# Antibody variants against the ribosome-associated translation inhibitor RaiA

The target is the ribosome-associated translation inhibitor RaiA from a Calditrichota bacterium.

Target sequence: MQMTITARHFTLKDELKAYIEPKAAKLRRYYDGIIDMEIVLGWEKASRYTEFRINVHNKQIVIKESAEEIRKSFDLALGKAQRQIKRYKDKNGQIDKVDKRNITIPETSDQDIFEE

Starting antibody Fv, numbered sequentially along each chain: VH: QVQLPESGPRLVKPSETLSLTCSVSGESISNGSYFWTWIRQHPGKGLEWIGNINEEEGPYYSPSLKTRLTISIDTSKNQFYLRLNSATAADTAVYYCARMGWLETDSGTPTAVIDVWGQGTTVTVSS VL: DIVMTQSPLSLPVTPGEPASISCRSSQSLLLFNRSNYLDWYLQKPGQSPQLLIYLASNRASGVPDRFSGSGSGTYFTLKISRVEAEDVGVYYCMQAFLIPYTFGQGTKVEIK

Here is the predicted structure of the unmutated complex.
Amino acid sequence: MQMTITARHFTLKDELKAYIEPKAAKLRRYYDGIIDMEIVLGWEKASRYTEFRINVHNKQIVIKESAEEIRKSFDLALGKAQRQIKRYKDKNGQIDKVDKRNITIPETSDQDIFEE
Amino acid sequence: QVQLPESGPRLVKPSETLSLTCSVSGESISNGSYFWTWIRQHPGKGLEWIGNINEEEGPYYSPSLKTRLTISIDTSKNQFYLRLNSATAADTAVYYCARMGWLETDSGTPTAVIDVWGQGTTVTVSS
Amino acid sequence: DIVMTQSPLSLPVTPGEPASISCRSSQSLLLFNRSNYLDWYLQKPGQSPQLLIYLASNRASGVPDRFSGSGSGTYFTLKISRVEAEDVGVYYCMQAFLIPYTFGQGTKVEIK
């Protein structure tokens, strides 16, 4: 999976990059049909934002979330991305039918952001 | 009206520190939307962005100057500052303080632009 | 760093004639096929620069409609449909896409 991260109006420090890259890469584990993703982190006036553009099949999933801090905006955007990737996967029948008997829908108590 | 007068010594000897002050009037420097910016203009050459600072984070510097450069802010005085160590003749320029603020297109697309410029102050680095 | 290259560097004009200035960037200034982060500034003689065009094609407040900007990606053009005496000065393109923000070399427009 090709992933690009662009920081606009600030310099992306190694600590934040080390936080973002592994968490964004986990989206591929929920759905291996992700072709590539582009992530832009930036400033708009007093707000910080994260925008994802995630290419799957014939569709681009676009998410933009804003917060007072870059990392919070990323966490919000990542959560929304996970929910939309899961919805896309479920609608397109990507769940393995052989594993139906063992599928347990986990509670989202471990900070998993599949909540609505 | 927002005004950004620059002040500081106009003659600096080689190897000494170039120091400038920008005094912001007509608004608070504590506005989290603005980037308080230094730009210089070399004799017979173009404009060079030096760096900026926002009250909440920064500063951010041009890589070519980063090792010699400090930009700082004092919200109680409504001022921001430029210090450039180890000055050389190549640092001779007109120095502007400036504000990067926000505009929107008719469709609501925001962009940061340099919307307020100081008058500029000439700094000469010469023995 | 994104390198900005202007052409021409000197542009003598007769009042009433059109003028055209080009600006090329070493990488695309287009974000997500939406907006080009390219601005134009004019520095009139003895003055500080002032914003003329933002996002490649949007005139700043108070800028006459004889000024127009166009282009996308890596190539941009500023046009003055009919140059007036007050339009003399040095025109700079600037990319506002990534820090360090960078300017073109400037194009000096003067009456010949």

All structures and binding outcomes here were computed rather than measured, and reflect how a predictive model judged each variant's interface.

## 1. Heavy-chain E57Q and light-chain F32W

Heavy-chain E57Q with light-chain F32W was computed to be strongly unfavorable. In the starting parent, E57 in CDR-H2 had lain against target W43 and formed a salt bridge with R48, while F32 in CDR-L1 covered target E38, V40, E51 and R53. Glutamine removed a charge and tryptophan added bulk, but the model could not place the variant reliably, leaving the cause unknown.

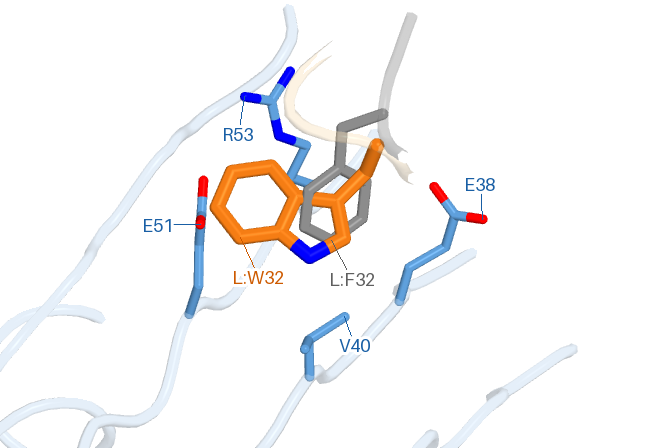
Light-chain F32W laid onto the parent's pose near target E38, V40, E51 and R53, with the old side chain gray, the new one orange and the target blue. The close-ups each come from a single predicted structure, whose polar contacts are dashed; a bond that most other predictions lack is treated as absent in the text.

## 2. Heavy-chain G32L and light-chain L98F

With heavy-chain G32L and light-chain L98F, the antibody was much less likely to bind, by the model. These positions, in CDR-H1 and CDR-L3, only grazed the target before and after. Their neighbors lost more: heavy-chain S33 gave up its hydrogen bond to the target A46 backbone, and light-chain F97 its packing against target R8. The added bulk may have displaced the loops without providing useful contact.

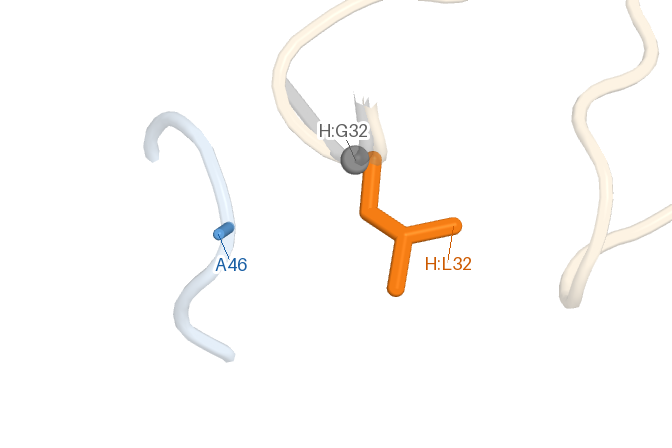
Heavy-chain G32L beside target A46.

## 3. Light-chain F32Y and Y37D

Light-chain F32Y and Y37D, both in CDR-L1, were expected to reduce affinity sharply. Tyrosine at 32 reached target V62 but left E38 and V40. Aspartate at 37 replaced aromatic packing against target R8 with a salt bridge, while the backbone hydrogen bond from light-chain A96 to R8 disappeared. Charge pairing looks attractive, but an aromatic ring can also suit arginine's flat, cationic end, and the new bridge did not rescue this variant.

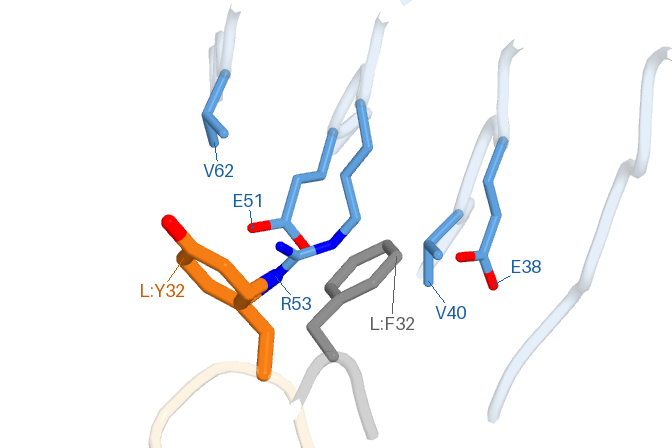
Light-chain F32Y among target E38, V40, E51, R53 and V62.

## 4. Heavy-chain N54W and light-chain Y37W

The variant carrying heavy-chain N54W and light-chain Y37W was expected to be a far weaker binder. N54 in CDR-H2 had rested against target W43, and Y37 against target R8. Tryptophan may have crowded either site, but no dependable structure emerged to show it.

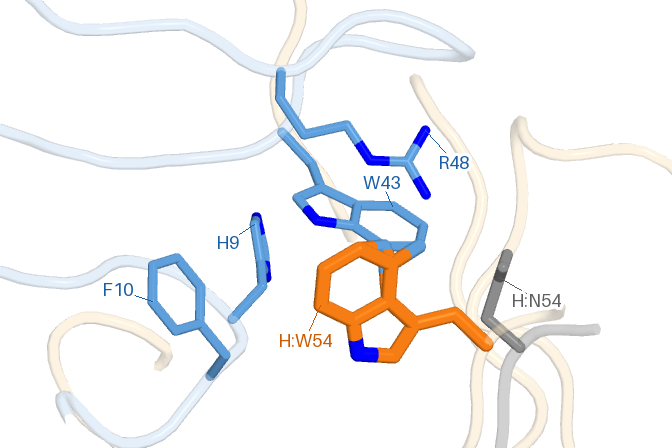
Heavy-chain N54W near target H9, F10, W43 and R48.

## 5. Heavy-chain E57D and light-chain L98V

Together, heavy-chain E57D and light-chain L98V were expected to enhance affinity, and this variant became the parent. The shorter aspartate stayed against target W43 but gave up the salt bridge to R48, so that bridge appeared dispensable. Valine, like leucine, only brushed target T6, A7 and R8, while neighboring light-chain F97 gained packing against T6. The smaller side chain may have let CDR-L3 settle against this strand, though either change could have been responsible.

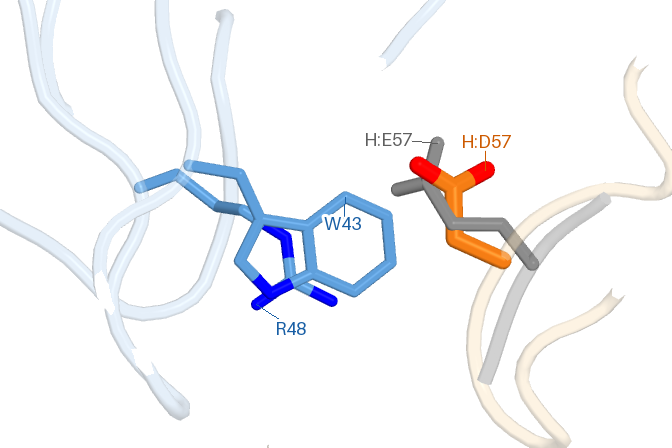
Heavy-chain E57D beside target W43 and R48.

## 6. Heavy-chain E56S and M100L, light-chain A96N and I99L

Combining heavy-chain E56S and M100L with light-chain A96N and I99L made the antibody more likely to bind, by the model. All four were carried forward. Serine in CDR-H2 removed the remaining salt bridge to target R48, and position 100 in CDR-H3 had no consistent contact before or after. In CDR-L3, N96 kept the backbone hydrogen bond to target R8, and L99 still lay against target H9 and F10. The contacts did not explain the gain.

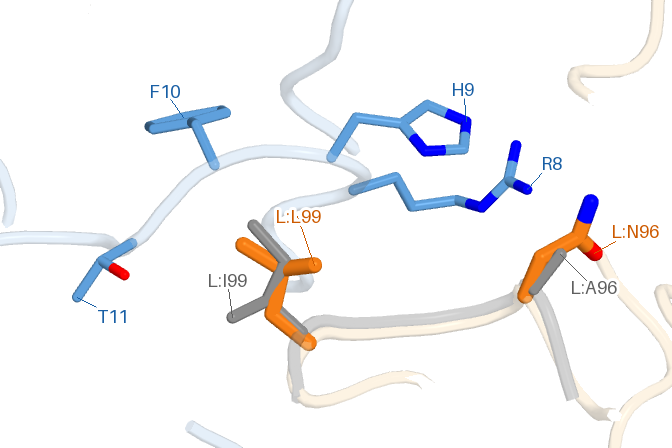
Light-chain I99L and A96N along target R8, H9, F10 and T11.

## 7. Heavy-chain F35Q and L103I

Heavy-chain F35Q and L103I were computed to be favorable and were both kept. Glutamine in CDR-H1 retained phenylalanine's packing against target W43 and added a hydrogen bond to the target H9 backbone, something phenylalanine's side chain cannot make. Heavy-chain P110 and A112 also gained contact with target K45 and H9, respectively. Position 103 in CDR-H3 made no lasting contact with either residue in place, so glutamine was the more plausible contributor, although it was not tested alone.

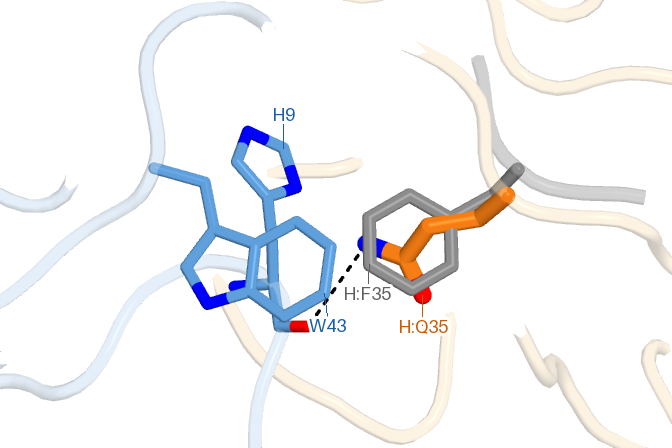
Heavy-chain F35Q with target H9 and W43.

## 8. Heavy-chain G32I and W102D

A large drop in affinity was expected from heavy-chain G32I with W102D. G32 had only skimmed target K45 and A46, whereas W102 in CDR-H3 had spread across target W43, E44 and K45. Aspartate offers little packing surface and could have brought a negative charge close to E44. This remained an inference, since the variant's binding arrangement was uncertain.

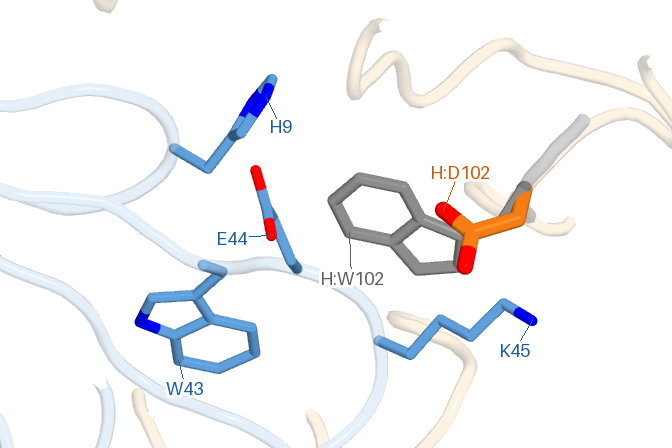
Heavy-chain W102D laid onto the parent's pose near target H9, W43, E44 and K45.

## 9. Heavy-chain S33Q and P110E

Heavy-chain S33Q plus P110E gave what was expected to be a much weaker binder. S33 in CDR-H1 had packed against target K45, and P110 in CDR-H3 against both E44 and K45, but their replacements made only glancing contact. Heavy-chain E104 lost its salt bridge to K45, and Q35 its hydrogen bond to target H9. Exchanging rigid proline for an acid beside target E44 may have both loosened the loop and introduced repulsion.

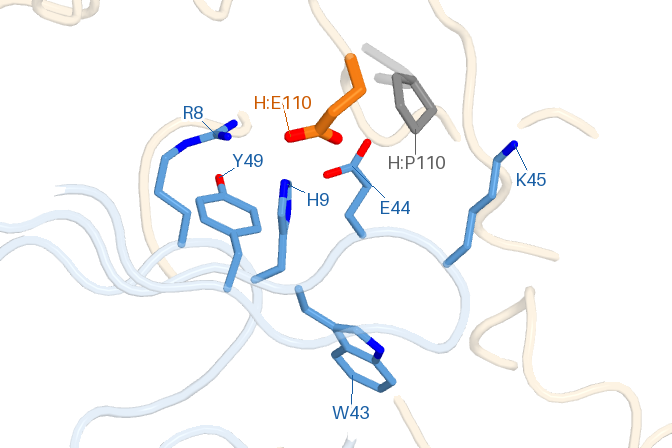
Heavy-chain P110E near target W43, E44 and K45.

## 10. Light-chain Y37H and Y101H

By the model, light-chain Y37H and Y101H left the antibody far less likely to bind. H37 still lay against target R8 and added a hydrogen bond to it, but light-chain N96 lost one to the same arginine. In CDR-L3, Y101 had hydrogen-bonded to target H9, which the shorter histidine scarcely reached. Tyrosine's length and hydroxyl may have mattered there.

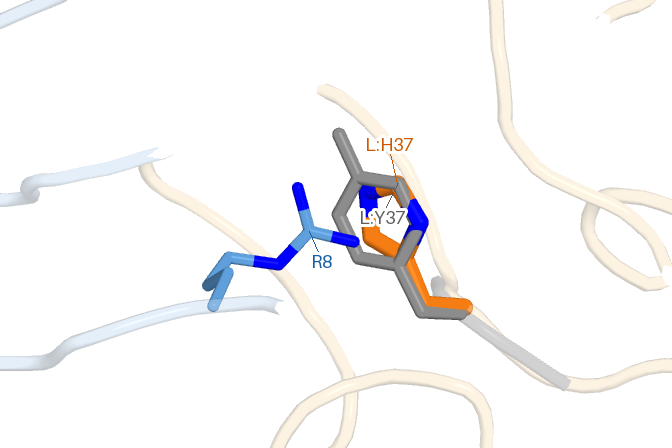
Light-chain Y37H against target R8.

## 11. Light-chain F32M and F97L

Light-chain F32M with F97L was expected to yield a stronger binder, which became the new parent. M32 kept packing against target E38 and R53, left V40 and E51, and gained a backbone hydrogen bond to E38. Light-chain L31 and N33 picked up contact with E38 and R53, respectively, while light-chain R34 lost both its salt bridge to E51 and its potentially repulsive approach to R53.

L97 preserved phenylalanine's contacts with target T6 and R8. Flexible methionine may therefore have helped CDR-L1 fit the target's strands, though a contribution from leucine could not be excluded.

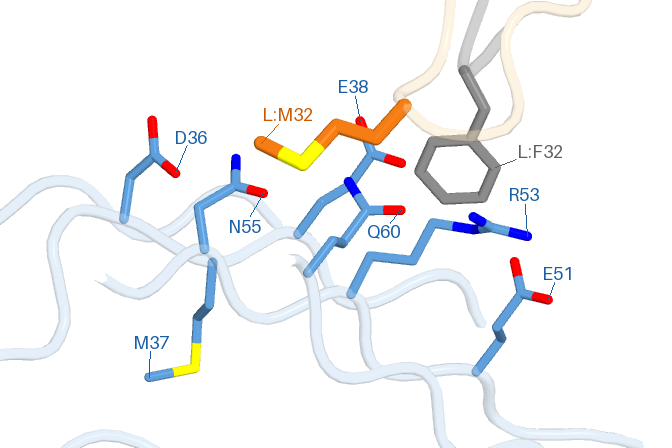
Light-chain F32M among target residues including E38, E51 and R53.

## 12. Heavy-chain Q35N, Y60D and L100E, light-chain L97T

Heavy-chain Q35N, Y60D and L100E with light-chain L97T were computed to be highly unfavorable. D60 in CDR-H2 kept tyrosine's contact with target F10 and T11 and added hydrogen bonding to T11, but the other positions lost ground. The shorter N35 no longer bonded to the target H9 backbone, and T97 stopped packing against target T6. L100, which by now rested against H9, gave way to a glutamate that hardly met it. These losses plausibly outweighed the new bonds.

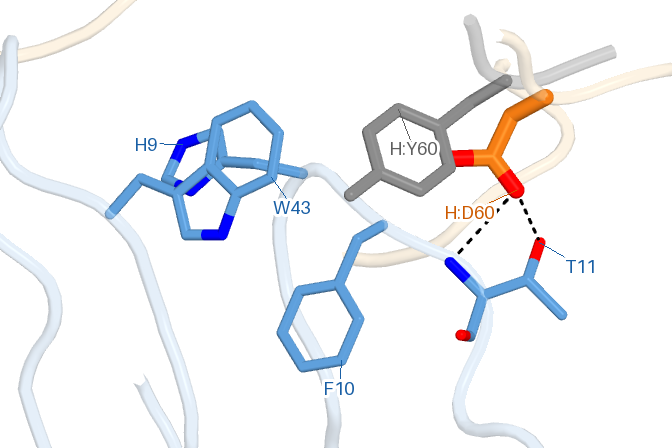
Heavy-chain Y60D near target H9, F10, T11 and W43.

## 13. Heavy-chain Q35Y, T109S and A112V, light-chain Y101M

Affinity was expected to fall steeply with heavy-chain Q35Y, T109S and A112V plus light-chain Y101M. Y35 stayed against target W43 but hydrogen-bonded to R48 instead of the H9 backbone. M101 lost tyrosine's hydrogen bond and packing with H9. In CDR-H3, position 109 remained peripheral and V112 preserved contact with H9. Although light-chain N96 gained a bond to H9, the result again suggested that this histidine's existing polar partners were hard to replace.

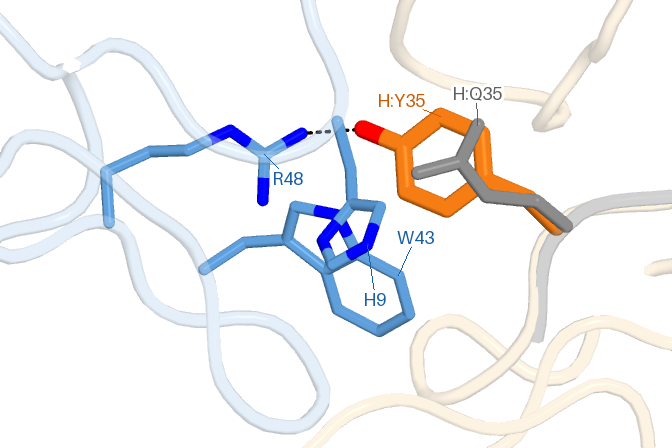
Heavy-chain Q35Y with target H9, W43 and R48.

## 14. Heavy-chain G32N and N54I

Heavy-chain G32N and N54I were computed to be roughly neutral, and the parent was retained. N32 stayed at the fringe near target W43, K45 and A46, while I54 packed against W43 as asparagine had. Position 32 thus did not strictly require glycine, and position 54 appeared to accept a medium-sized side chain, whether polar or nonpolar.

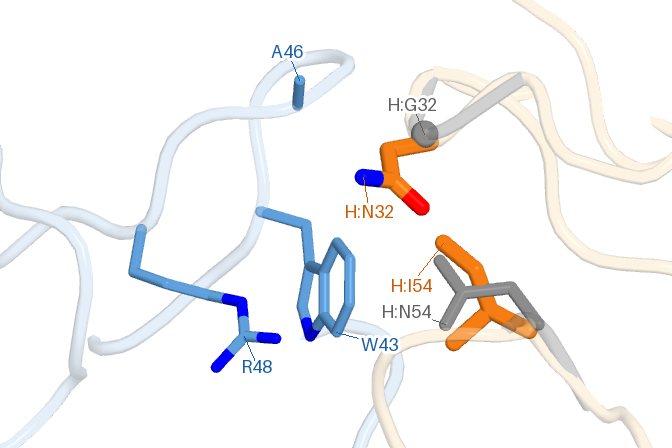
Heavy-chain G32N and N54I near target W43, A46 and R48.

## 15. Light-chain Y37W and L99V

Light-chain Y37W with L99V was much less likely to bind, by the model. W37 kept tyrosine's packing against target R8, but nearby light-chain L31 and N33 lost contact with target E38 and R53. Leucine at 99 had covered target H9 and F10, whereas valine only grazed F10. Valine may have been too short, and the larger tryptophan may have shifted CDR-L1.

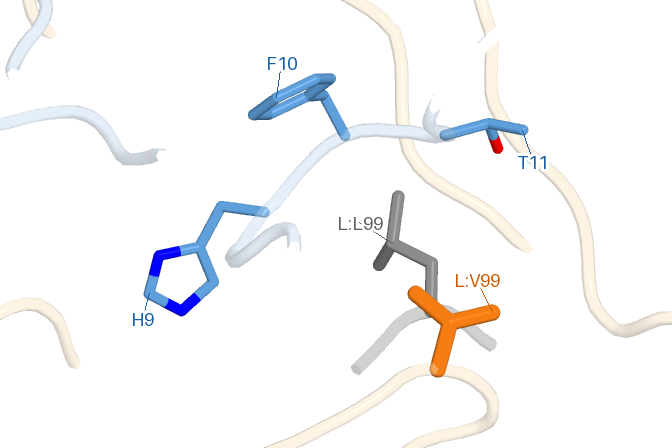
Light-chain L99V beside target H9, F10 and T11.

## 16. Heavy-chain L100D and A112I

The pairing of heavy-chain L100D and A112I was computed to be markedly unfavorable. I112 still met target H9, but D100 lost leucine's contact with it. Heavy-chain Q35 also lost its bond to H9, and N54 and D57 their packing against target W43. An acid in a sheltered position, or extra bulk at 112, may have disturbed the fit.

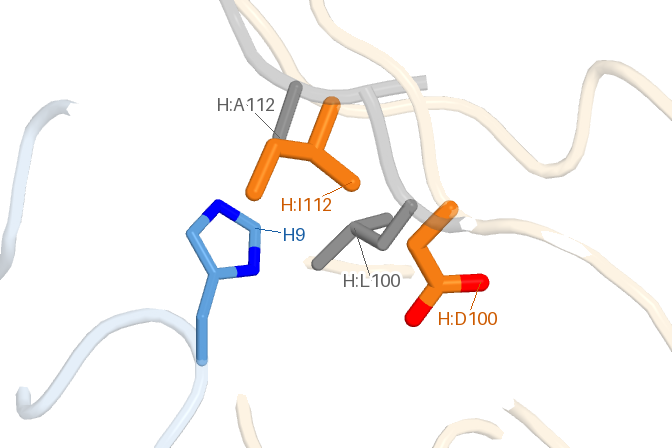
Heavy-chain A112I and L100D around target H9.

## What the predictions favor against RaiA

The best design was variant 11, expected to be a far stronger binder than the start, with a confidently modelled interface. It carried heavy-chain F35Q, E56S, E57D, M100L and L103I, and light-chain F32M, A96N, F97L, L98V and I99L.

Final sequence: VH: QVQLPESGPRLVKPSETLSLTCSVSGESISNGSYQWTWIRQHPGKGLEWIGNINESDGPYYSPSLKTRLTISIDTSKNQFYLRLNSATAADTAVYYCARLGWIETDSGTPTAVIDVWGQGTTVTVSS VL: DIVMTQSPLSLPVTPGEPASISCRSSQSLLLMNRSNYLDWYLQKPGQSPQLLIYLASNRASGVPDRFSGSGSGTYFTLKISRVEAEDVGVYYCMQNLVLPYTFGQGTKVEIK

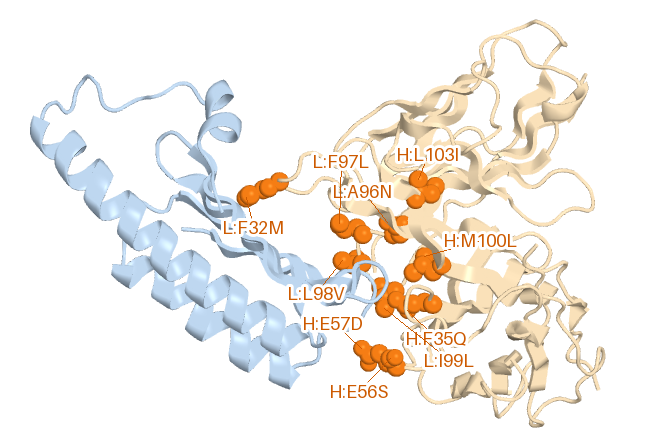
The final complex, with the target pale blue, the binder pale orange and side chains that differ from the start as orange spheres.

Every variant combined changes, so individual preferences remained inferences. Around target H9, the predictions favored hydrogen bonds from heavy-chain Q35 and light-chain Y101, with nonpolar packing from heavy-chain L100 and A112 and light-chain L99. Heavy-chain Y60 covered neighboring target F10 and T11. At target R8, they favored the light-chain Y37 ring and backbone hydrogen bonds from light-chain 96 and 97.

Across target W43, E44 and K45, the preferred design kept the heavy chain's broad W102, rigid P110, small S33 and acidic E104, with modest side chains at 54 and 57. At target E38 and R53, it used flexible methionine at light-chain 32. Salt bridges to target R48 and E51 appeared expendable.

The predictions argued against acids at heavy-chain 100, 102 and 110, large hydrophobic residues at heavy-chain 32, replacing light-chain Y37 or Y101, and shortening side chains that reached target H9. A new hydrogen bond or salt bridge was a poor guide to predicted affinity when established contacts were lost alongside it.